Target: putative 4-hydroxy-4-methyl-2-oxoglutarate aldolase from Arcobacter arenosus.

Target sequence: MDYEKYAEFSPCDYAGPLKRESFMDAGIKELWPRIPRISGPAFTVEMVGGENLSLHRAIYEAPEGSIIVAQSNTMDYAVIGGNVALIAKKRGIRGFIIDGLVRDIGEIRENKVPIFARGVIPMPGGKKNAVPVNIPIIAGGISVNPGDIIVADEEGVVVIPKDNAEEIYYQTKTNVEKEKATSFEQWAANHKEKIDSFYS

Starting minibinder sequence: VDLAALSEDEIREYIKYVIRRLERYARRAGYDIRRYYRRYENYFEYKLKIKDEYPGEFYREYAADQISYNLDRLEYRARRLAREQ

Predicted structure:
């Protein structure tokens, strides 16, 4: 599958064919400004709360081109830092979507590692309880399965179900092409008429 | 409900009960719920498998807590979607 084609469209464009349940909540944000849009298959991890072990394992197991999506189950500890993020980038990981906190944001930004998360905290998690990686998770308030297609940029994070990804891509492409065929002036006129109809 | 006190069969029946309620709320909101809410079943079934694969009270309690917490969150959100209809 050509995972890179999904970055042709923004997460906003996918809101046409997809419902709210495909979009992570607003708390999952780019951690440094103007991260270029990424797309790729999800490699999914869940941590025991307070630990970072499965995420650190995932950077060594995830195939090149993957986006690691993590359910941290904590807001008290960081689950990834600068060195681990850099190792992952060097191994071909396209970026991170973290339902949780990170540390070393200065280094991550300087190394231009794409990372979306709820925020930062200096205190790192521990390592104690091993759990399997690449398993179904809930992140950003929505279901994320292994191999689901992630598209993320400054607008937010969309999760495209792998089973319908081609259908969603072509529906999005059609909608975008139709929208491009409409001039701004025509769009604005139609918009005003529509809005006025709600106030009539 | 204290899921840690229930058998695996009882937990599965509770999950089915909650998912059916989510389907009703989402249907009232006009969404095709089976594509989206069925995906959450993957998460819950996997949590039950973790209980079996990793013996010990810690993993049993952890899995039960995660199932309960996420079912409650999903039900809350589904009710909000139905009201915003």
């Amino acid at each position: 599958m050509d995972y890179e084609k999904y970055a042709e469209f923004s997460p906003c464009d996918y809101a046409g064919p997809l419902k709210r349940e495909s979009f992570m909540d607003a708390g999952i944000k780019e951690l440094w400004p103007r991260i270029p849009r990424i797309s790729g298959p999800a490699f999914t991890v869940e941590m025991v709360g307070g630990e970072n072990l499965s995420l650190h394992r995932a950077i060594y197991e995830a195939p090149e081109g993957s986006i690691i999506v993590a359910q941290s189950n904590t807001m008290d500890y960081a689950v990834i830092g600068g060195n681990v993020a850099l190792i992952a980038k060097k191994r071909g990981i396209r970026g991170f979507i973290i339902d949780g906190l990170v540390r070393d944001i200065g280094e991550i930004r300087e190394n231009k590692v794409p990372i979306f998360a709820r925020g930062v905290i200096p205190m790192p998690g521990g390592k104690k309880n091993a759990v399997p990686v690449n398993i179904p998770i809930i992140a950003g308030g929505i279901s994320v399965n292994p191999g689901d297609i992630i598209v993320a940029d400054e607008e937010g994070v969309v999760v495209i179900p792998k089973d319908n990804a081609e259908e969603i891509y072509y529906q999005t492409k059609t909608n975008v092409e139709k929208e491009k065929a409409t001039s701004f002036e025509q769009w604005a006129a139609n918009h005003k008429e529509k809005i006025d109809s709600f106030y009539s | 409900v204290d899921l840690a006190a229930l058998s695996e069969d009882e937990i599965r029946e509770y999950i089915k009960y909650v998912i059916r309620r989510l389907e009703r709320y989402a249907r009232r909101a006009g969404y095709d719920i089976r594509r989206y809410y069925r995906r959450y079943e993957n998460y819950f079934e996997y949590k039950l498998k973790i209980k079996d694969e990793y013996p010990g009270e810690f993993y049993r309690e952890y899995a039960a807590d995660q199932i309960s917490y996420n079912l409650d969150r999903l039900e809350y959100r589904a009710r909000r979607l139905a009201r915003e209809q």

All structures and outcomes here are computed predictions, and none has been confirmed by experiment.

## Design 1: Arg39Lys

Under Arg39Lys, predicted affinity moves downward from the starting design, which remains the reference, meaning the best design so far. In the binder's second helix, Arg39 forms a salt bridge with target Asp148, lies against Pro161 and hydrogen bonds through its backbone to Ser143. With lysine, no reliable bound structure emerges. Both residues are positive, so arginine's reach and broad guanidinium group probably matter beyond charge alone.

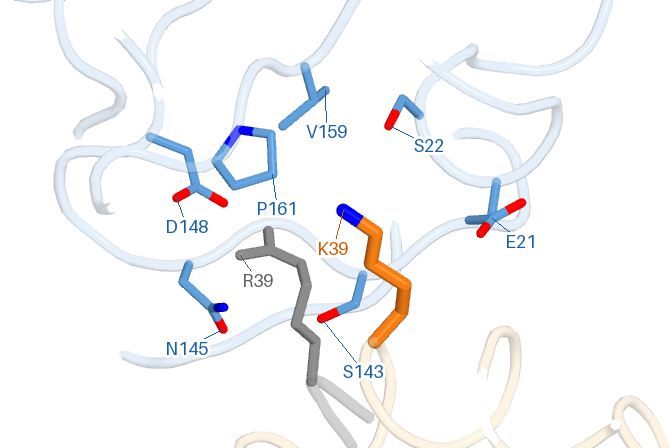
Arg39Lys near target Ser143, Asp148 and Pro161, with the old side chain gray, the new one orange and target residues blue. Throughout, dashed lines are the polar contacts of just the one model drawn; the text goes by what most predictions agree on, which may be fewer bonds.

## Design 2: Asn70Ala

Once Asn70Ala is made, the binder is predicted to grip the target more tightly, and this becomes the reference. Asn70, in the third helix, rests on target Ile138, which alanine only grazes. Binder Tyr69 now meets Ile138 and Gln66 hydrogen bonds to target Gln71, while binder Tyr40 and Tyr43 each lose a hydrogen bond. Removing a polar amide from beside a hydrophobic side chain may let the helix settle more comfortably.

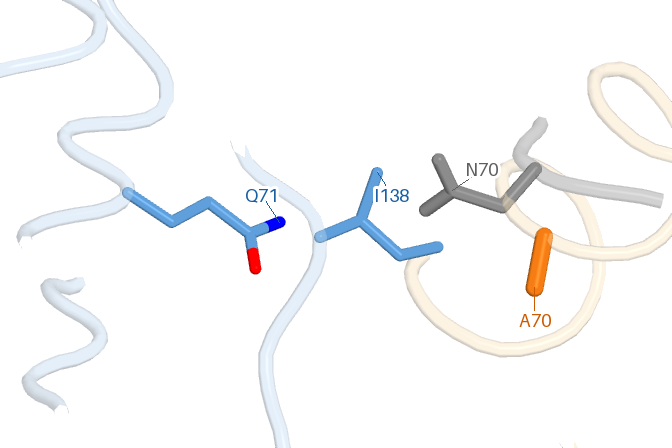
Asn70Ala beside target Gln71 and Ile138.

## Design 3: Phe58Trp

The predicted effect of Phe58Trp on binding is strongly detrimental, and the edit is dropped. Phe58, in the binder's third helix, sits against target Val48 and Asn129. The tryptophan variant cannot be placed on the target with confidence, perhaps because the larger ring system does not fit.

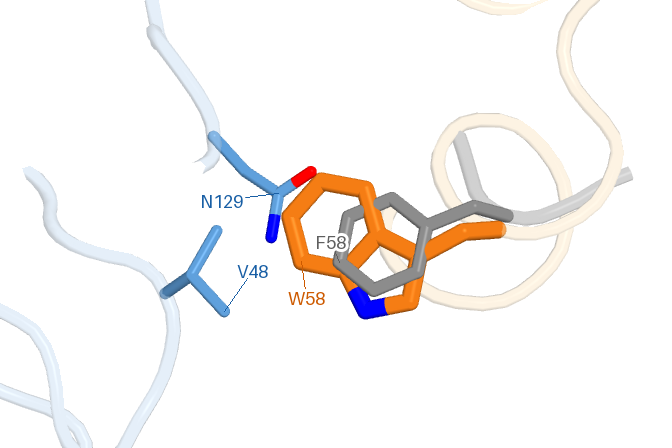
Phe58Trp overlaid on the earlier pose, with target Val48 and Asn129.

## Design 4: Arg77Phe

For the binder carrying Arg77Phe, predicted association is on par with the reference, which stays unchanged. Arg77, in the third helix, lies against the like-charged target Arg20. Phenylalanine removes that pairing and touches Arg20, Glu21 and Ile142, and binder Tyr46 regains contact with target Pro132. The contacts look more suitable and do not explain the lack of a gain.

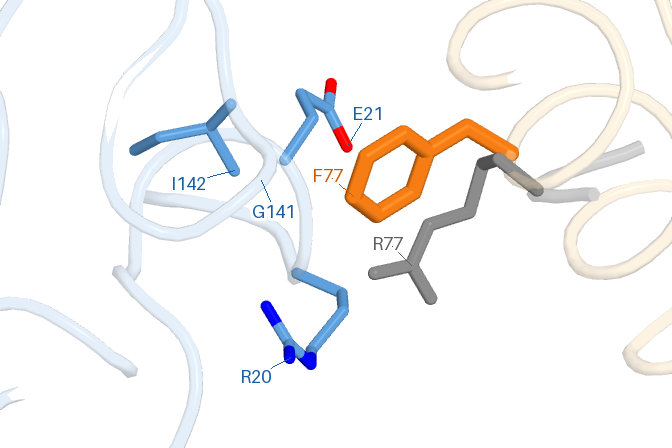
Arg77Phe among target Arg20, Glu21 and Ile142.

## Design 5: Phe58Thr

Predicted binding with Phe58Thr worsens sharply, so phenylalanine stays. No trustworthy pose is found, and a short, polar threonine probably cannot cover target Val48 and Asn129 as the ring does. With both a larger and a smaller residue faring badly, this site appears selective for size and shape.

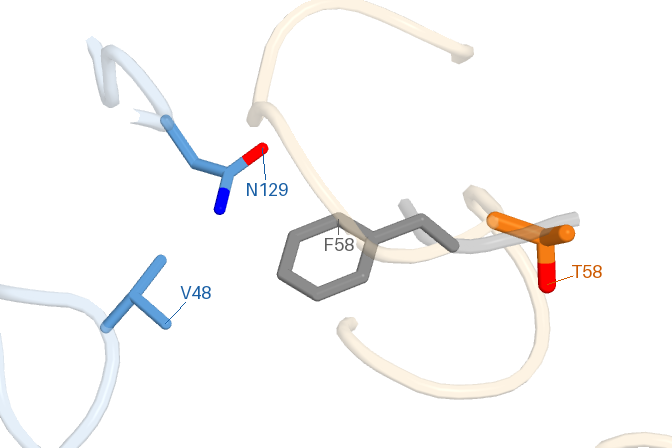
Phe58Thr overlaid on the earlier pose, with target Val48 and Asn129.

## Design 6: Tyr43Leu + Arg77Phe + Leu81Arg

Under Tyr43Leu + Arg77Phe + Leu81Arg, predicted affinity moves upward, and all three edits enter the reference. Leu43, in the second helix, keeps tyrosine's contacts with the hydrophobic stretch of target Pro136, Ile137 and Ile138. Phe77 again meets Arg20, Glu21 and Ile142. Where Leu81 has no consistent partner, Arg81 reaches target Lys19 and forms a salt bridge with Glu21. Arg77Phe is neutral alone, so the gain likely needs at least one other edit, but their shares cannot be separated.

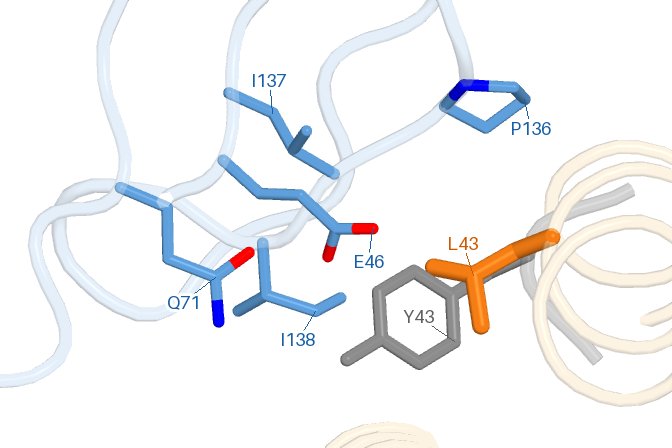
Tyr43Leu against target Pro136, Ile137 and Ile138.

## Design 7: Phe58Leu + Tyr69Asn + Arg73Ala

Once Phe58Leu + Tyr69Asn + Arg73Ala is made, the binder is expected to grip far more loosely, and the set is discarded. All three lie in the third helix. Leu58 still meets target Val48 and Asn129, but Asn69 scarcely reaches Ile138, and Ala73 gives up arginine's hydrogen bond to the Gly141 backbone. Binder Tyr62 also loses its hydrogen bond to target Glu46. Shrinking three side chains plausibly thins the interface, though no single edit can be blamed.

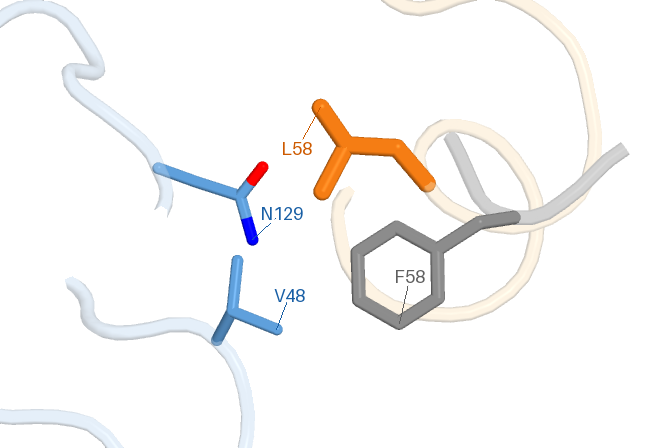
Phe58Leu beside target Val48 and Asn129.

## Design 8: Tyr40Glu + Lys47Arg + Tyr62Asp

The computed effect of Tyr40Glu + Lys47Arg + Tyr62Asp is strongly detrimental, and the reference stands. In the reference, binder Tyr40 covers target Ile138 and Ser143, Lys47 pairs with Glu46, and Tyr62 hydrogen bonds to Glu46 while resting on Val48. The variant has no dependable pose. Acids near hydrophobic Ile138 and negative Glu46 are plausible liabilities, but the edits are not tested separately.

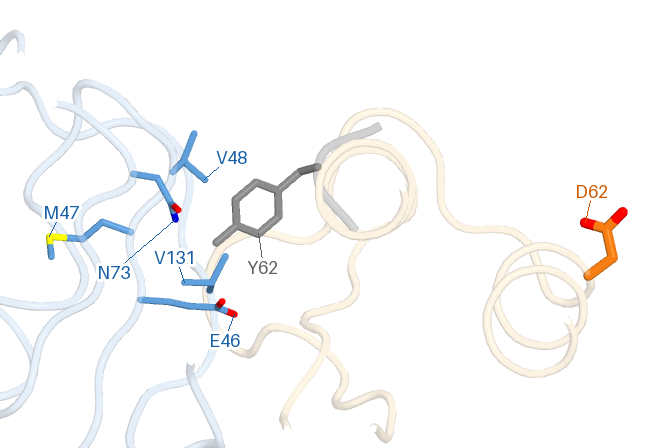
Tyr62Asp overlaid on the earlier pose, with target Glu46, Val48 and Asn73.

## Design 9: Tyr36Leu + Tyr62Ser + Phe77Arg

For the binder carrying Tyr36Leu + Tyr62Ser + Phe77Arg, predicted association is heavily disfavored, and nothing is kept. The edits replace the binder rings that touch target Glu21 (Tyr36), Glu46 and Val48 (Tyr62), and Arg20, Glu21 and Ile142 (Phe77). The complex is too uncertain to show new contacts. Serine is probably too short to do tyrosine's job, and Arg77 may restore repulsion with Arg20.

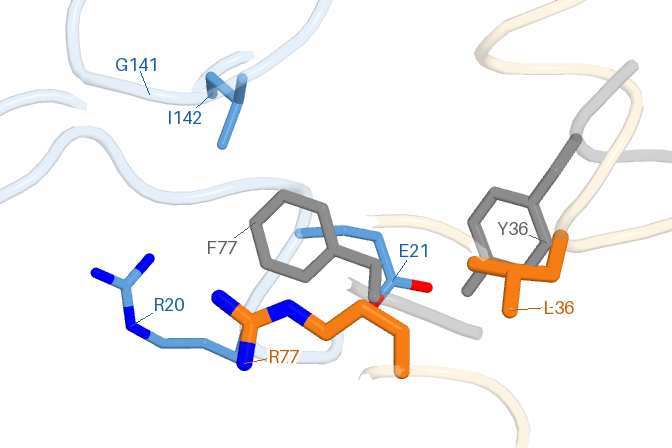
Phe77Arg and Tyr36Leu near target Arg20, Glu21 and Ile142.

## Design 10: Gln66Arg

Predicted binding with Gln66Arg holds, and the reference keeps glutamine. From the third helix, Gln66 hydrogen bonds to target Gln71 and Asn73. Arginine loses the first bond but keeps the second and also leans on Asn73. These neutral amides seem to accept either long polar partner.

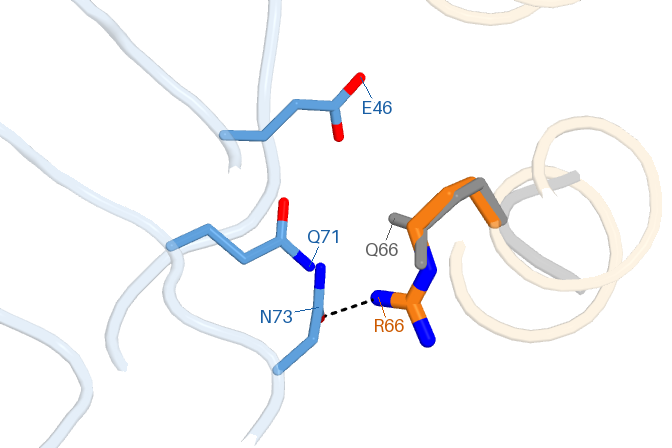
Gln66Arg facing target Gln71 and Asn73.

## Design 11: Tyr36Leu

Under Tyr36Leu alone, modelled affinity moves upward, giving a new reference. Leucine, in the second helix, touches target Glu21 just as tyrosine does. Binder Arg39 gains a backbone hydrogen bond to target Asn145, and Tyr62 gains a bond to Asn73, while Tyr40, Ile50 and Phe58 each lose a packing contact. The smaller side chain may allow a subtle reseating. The result suggests that the loss in design 9 comes from its other edits.

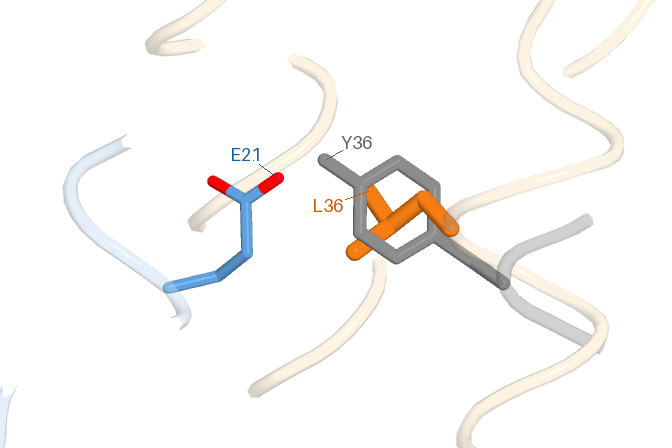
Tyr36Leu beside target Glu21.

## Design 12: Tyr62Arg + Arg73Trp

Once Tyr62Arg + Arg73Trp is made, the predicted grip is looser, and both edits are dropped. Arg62 forms a salt bridge with target Glu46, bonds to the Met47 backbone and still touches Val48, but lacks tyrosine's bond to Asn73. Trp73 lies against target Gly141 without arginine's hydrogen bond. Elsewhere, some contacts appear, but binder Arg39 loses its pairing with Asp148 and Tyr59 leaves Asn129. A new salt bridge need not compensate for changes across the interface.

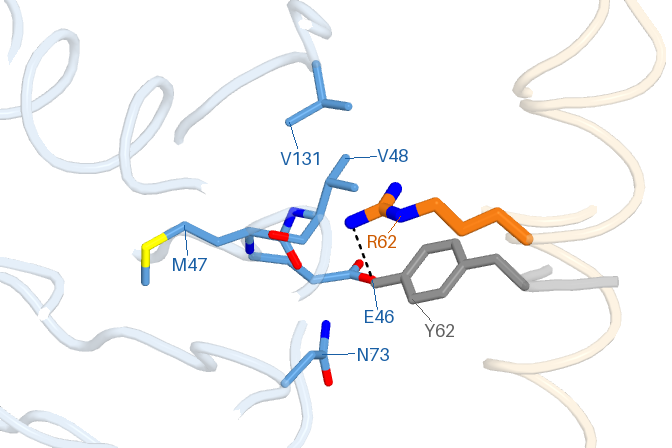
Tyr62Arg near target Glu46, Met47, Val48 and Asn73.

## Design 13: Arg35Leu + Leu43Asp

The predicted effect of Arg35Leu + Leu43Asp is severely detrimental, so the reference is retained. Binder Arg35 only brushes target Asn164 and Glu167, whereas Leu43 sits on Pro136, Ile137 and Ile138. No credible pose results. Burying aspartate's charge against that hydrophobic stretch is the likelier cause, although it is not isolated.

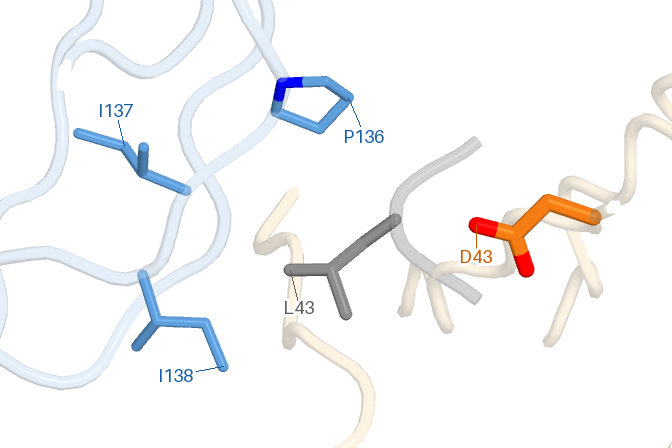
Leu43Asp overlaid on the earlier pose, with target Pro136, Ile137 and Ile138.

## Design 14: Arg39Gln + Phe77Met

For the binder carrying Arg39Gln + Phe77Met, computed association is disfavored, and neither edit is kept. Gln39 preserves the bonds from its own backbone to target Ser143 and Asn145, but loses arginine's side-chain interactions with Ser143, Asp148 and Pro161. Met77 touches only Glu21, leaving Arg20 and Ile142. Either loss could contribute, and the first agrees with design 1 in pointing to a need for arginine.

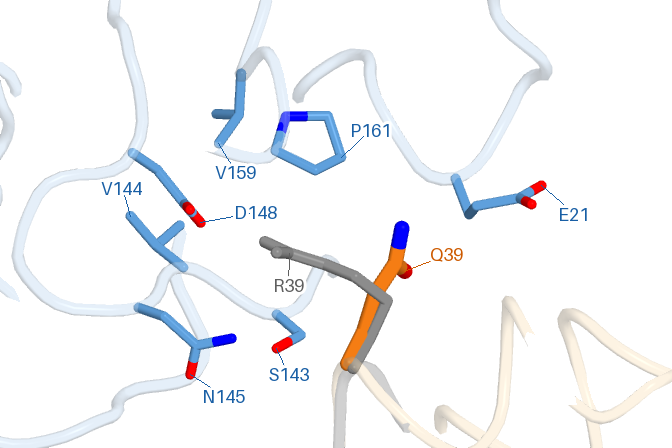
Arg39Gln near target Ser143, Asn145, Asp148 and Pro161.

## Design 15: Arg39Asn + Tyr40Trp + Tyr59Gln

Modelled binding with Arg39Asn + Tyr40Trp + Tyr59Gln worsens greatly, and the reference stays. Asn39 likewise keeps only its backbone bonds, without the salt bridge to target Asp148. Trp40 extends tyrosine's contact with Ser143 to Ile138 and Ile142. Gln59, in the third helix, finds no lasting partner where tyrosine engages target Asn129, and binder Tyr62 slips off Val48. Any benefit from the larger ring appears to be outweighed.

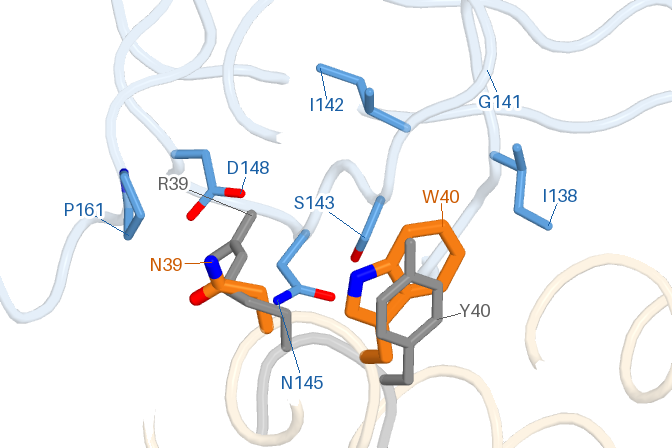
Arg39Asn and Tyr40Trp near target Ile138, Ile142, Ser143 and Asp148.

## Design 16: Tyr69Arg

Under Tyr69Arg, predicted affinity moves steeply downward, so tyrosine remains. Its ring covers target Ile138, whereas arginine hydrogen bonds to target Asn73 instead. Binder Tyr62 loses its own bond to Asn73 and Tyr59 leaves Asn129, despite new contacts from Tyr40, Lys47 and Phe58. Together with the asparagine in design 7, this suggests that position 69 needs nonpolar surface against Ile138.

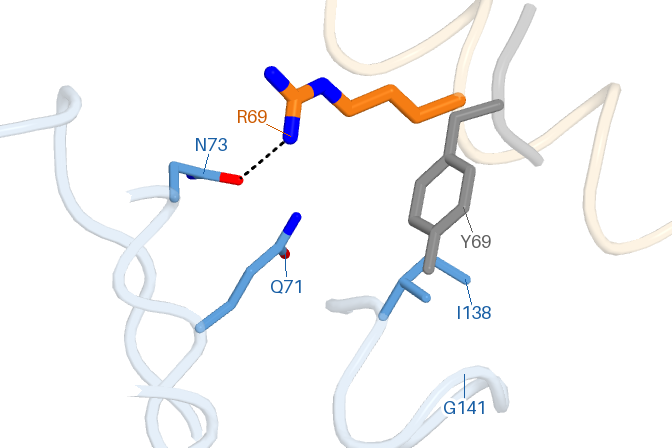
Tyr69Arg near target Asn73 and Ile138.

## Design 17: Tyr46Trp + Ala78Val

Once Tyr46Trp + Ala78Val is made, the binder is predicted to grip more tightly, and both edits are carried forward. In the second helix, Trp46 keeps tyrosine's contacts with target Ile135 and Pro136 and adds Pro132. Binder Tyr40, Ile50 and Phe58 recover contacts with Ile138, Pro132 and Asn129, respectively. Neither alanine nor valine at 78 steadily touches the target. The broad indole on a proline-rich loop is the more evident explanation, though an indirect effect of valine is possible.

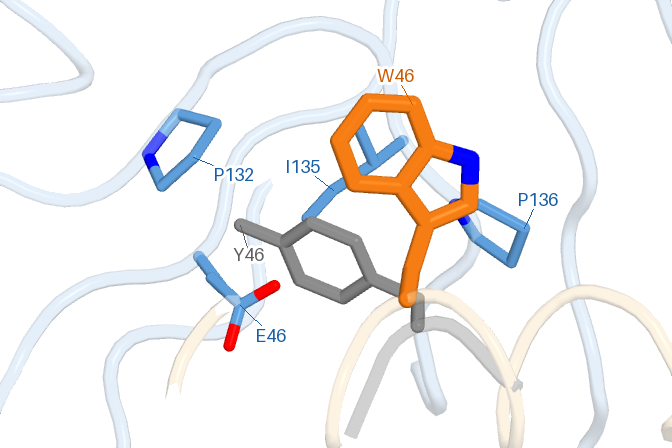
Tyr46Trp against target Pro132, Ile135 and Pro136.

## What the predictions favor

Design 17 is the best overall, with a confidently modelled interface and far better predicted binding than the start. It carries Tyr36Leu + Tyr43Leu + Tyr46Trp + Asn70Ala + Arg77Phe + Ala78Val + Leu81Arg.

Final sequence: VDLAALSEDEIREYIKYVIRRLERYARRAGYDIRRLYRRYENLFEWKLKIKDEYPGEFYREYAADQISYALDRLEYFVRRRAREQ

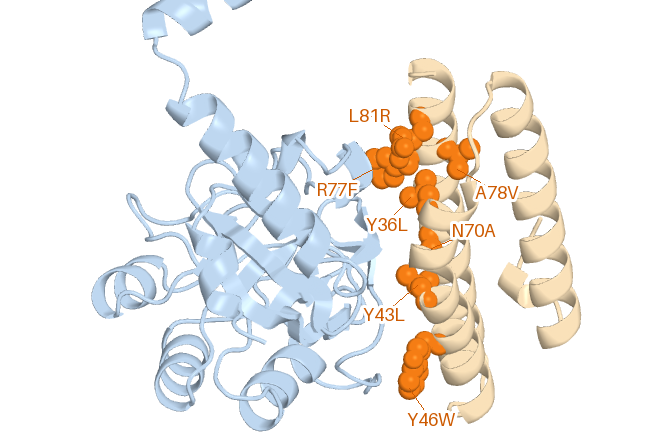
The final complex, with the target pale blue, the binder pale orange and side chains that differ from the start as orange spheres.

The predictions favor nonpolar cover over target Pro132 and Ile135 through Ile138, supplied by binder Tyr40, Leu43, Trp46, Ile50, Tyr54 and Tyr69, with a small alanine at 70. Phenylalanine suits position 58, against target Val48 and Asn129. Leucine is preferred to tyrosine at 36, beside target Glu21.

Around this surface, the predictions favor particular polar partners. Arginine at binder position 39 pairs with target Asp148, and even lysine is a poor substitute. Binder Lys47 and Tyr62 engage target Glu46, Arg73 bonds to the Gly141 backbone, and position 66 accepts glutamine or arginine. Phe77 and Arg81 fit around target Arg20 and Glu21, although their support comes mostly from combined edits.

The predictions argue against tryptophan or threonine at 58 and arginine at 69. Less directly, they disfavor acids at 40, 43 or 62 and the shortening of side chains at 39, 62 or 73. New hydrogen bonds and salt bridges are best avoided when they come at the cost of nonpolar packing or established polar contacts.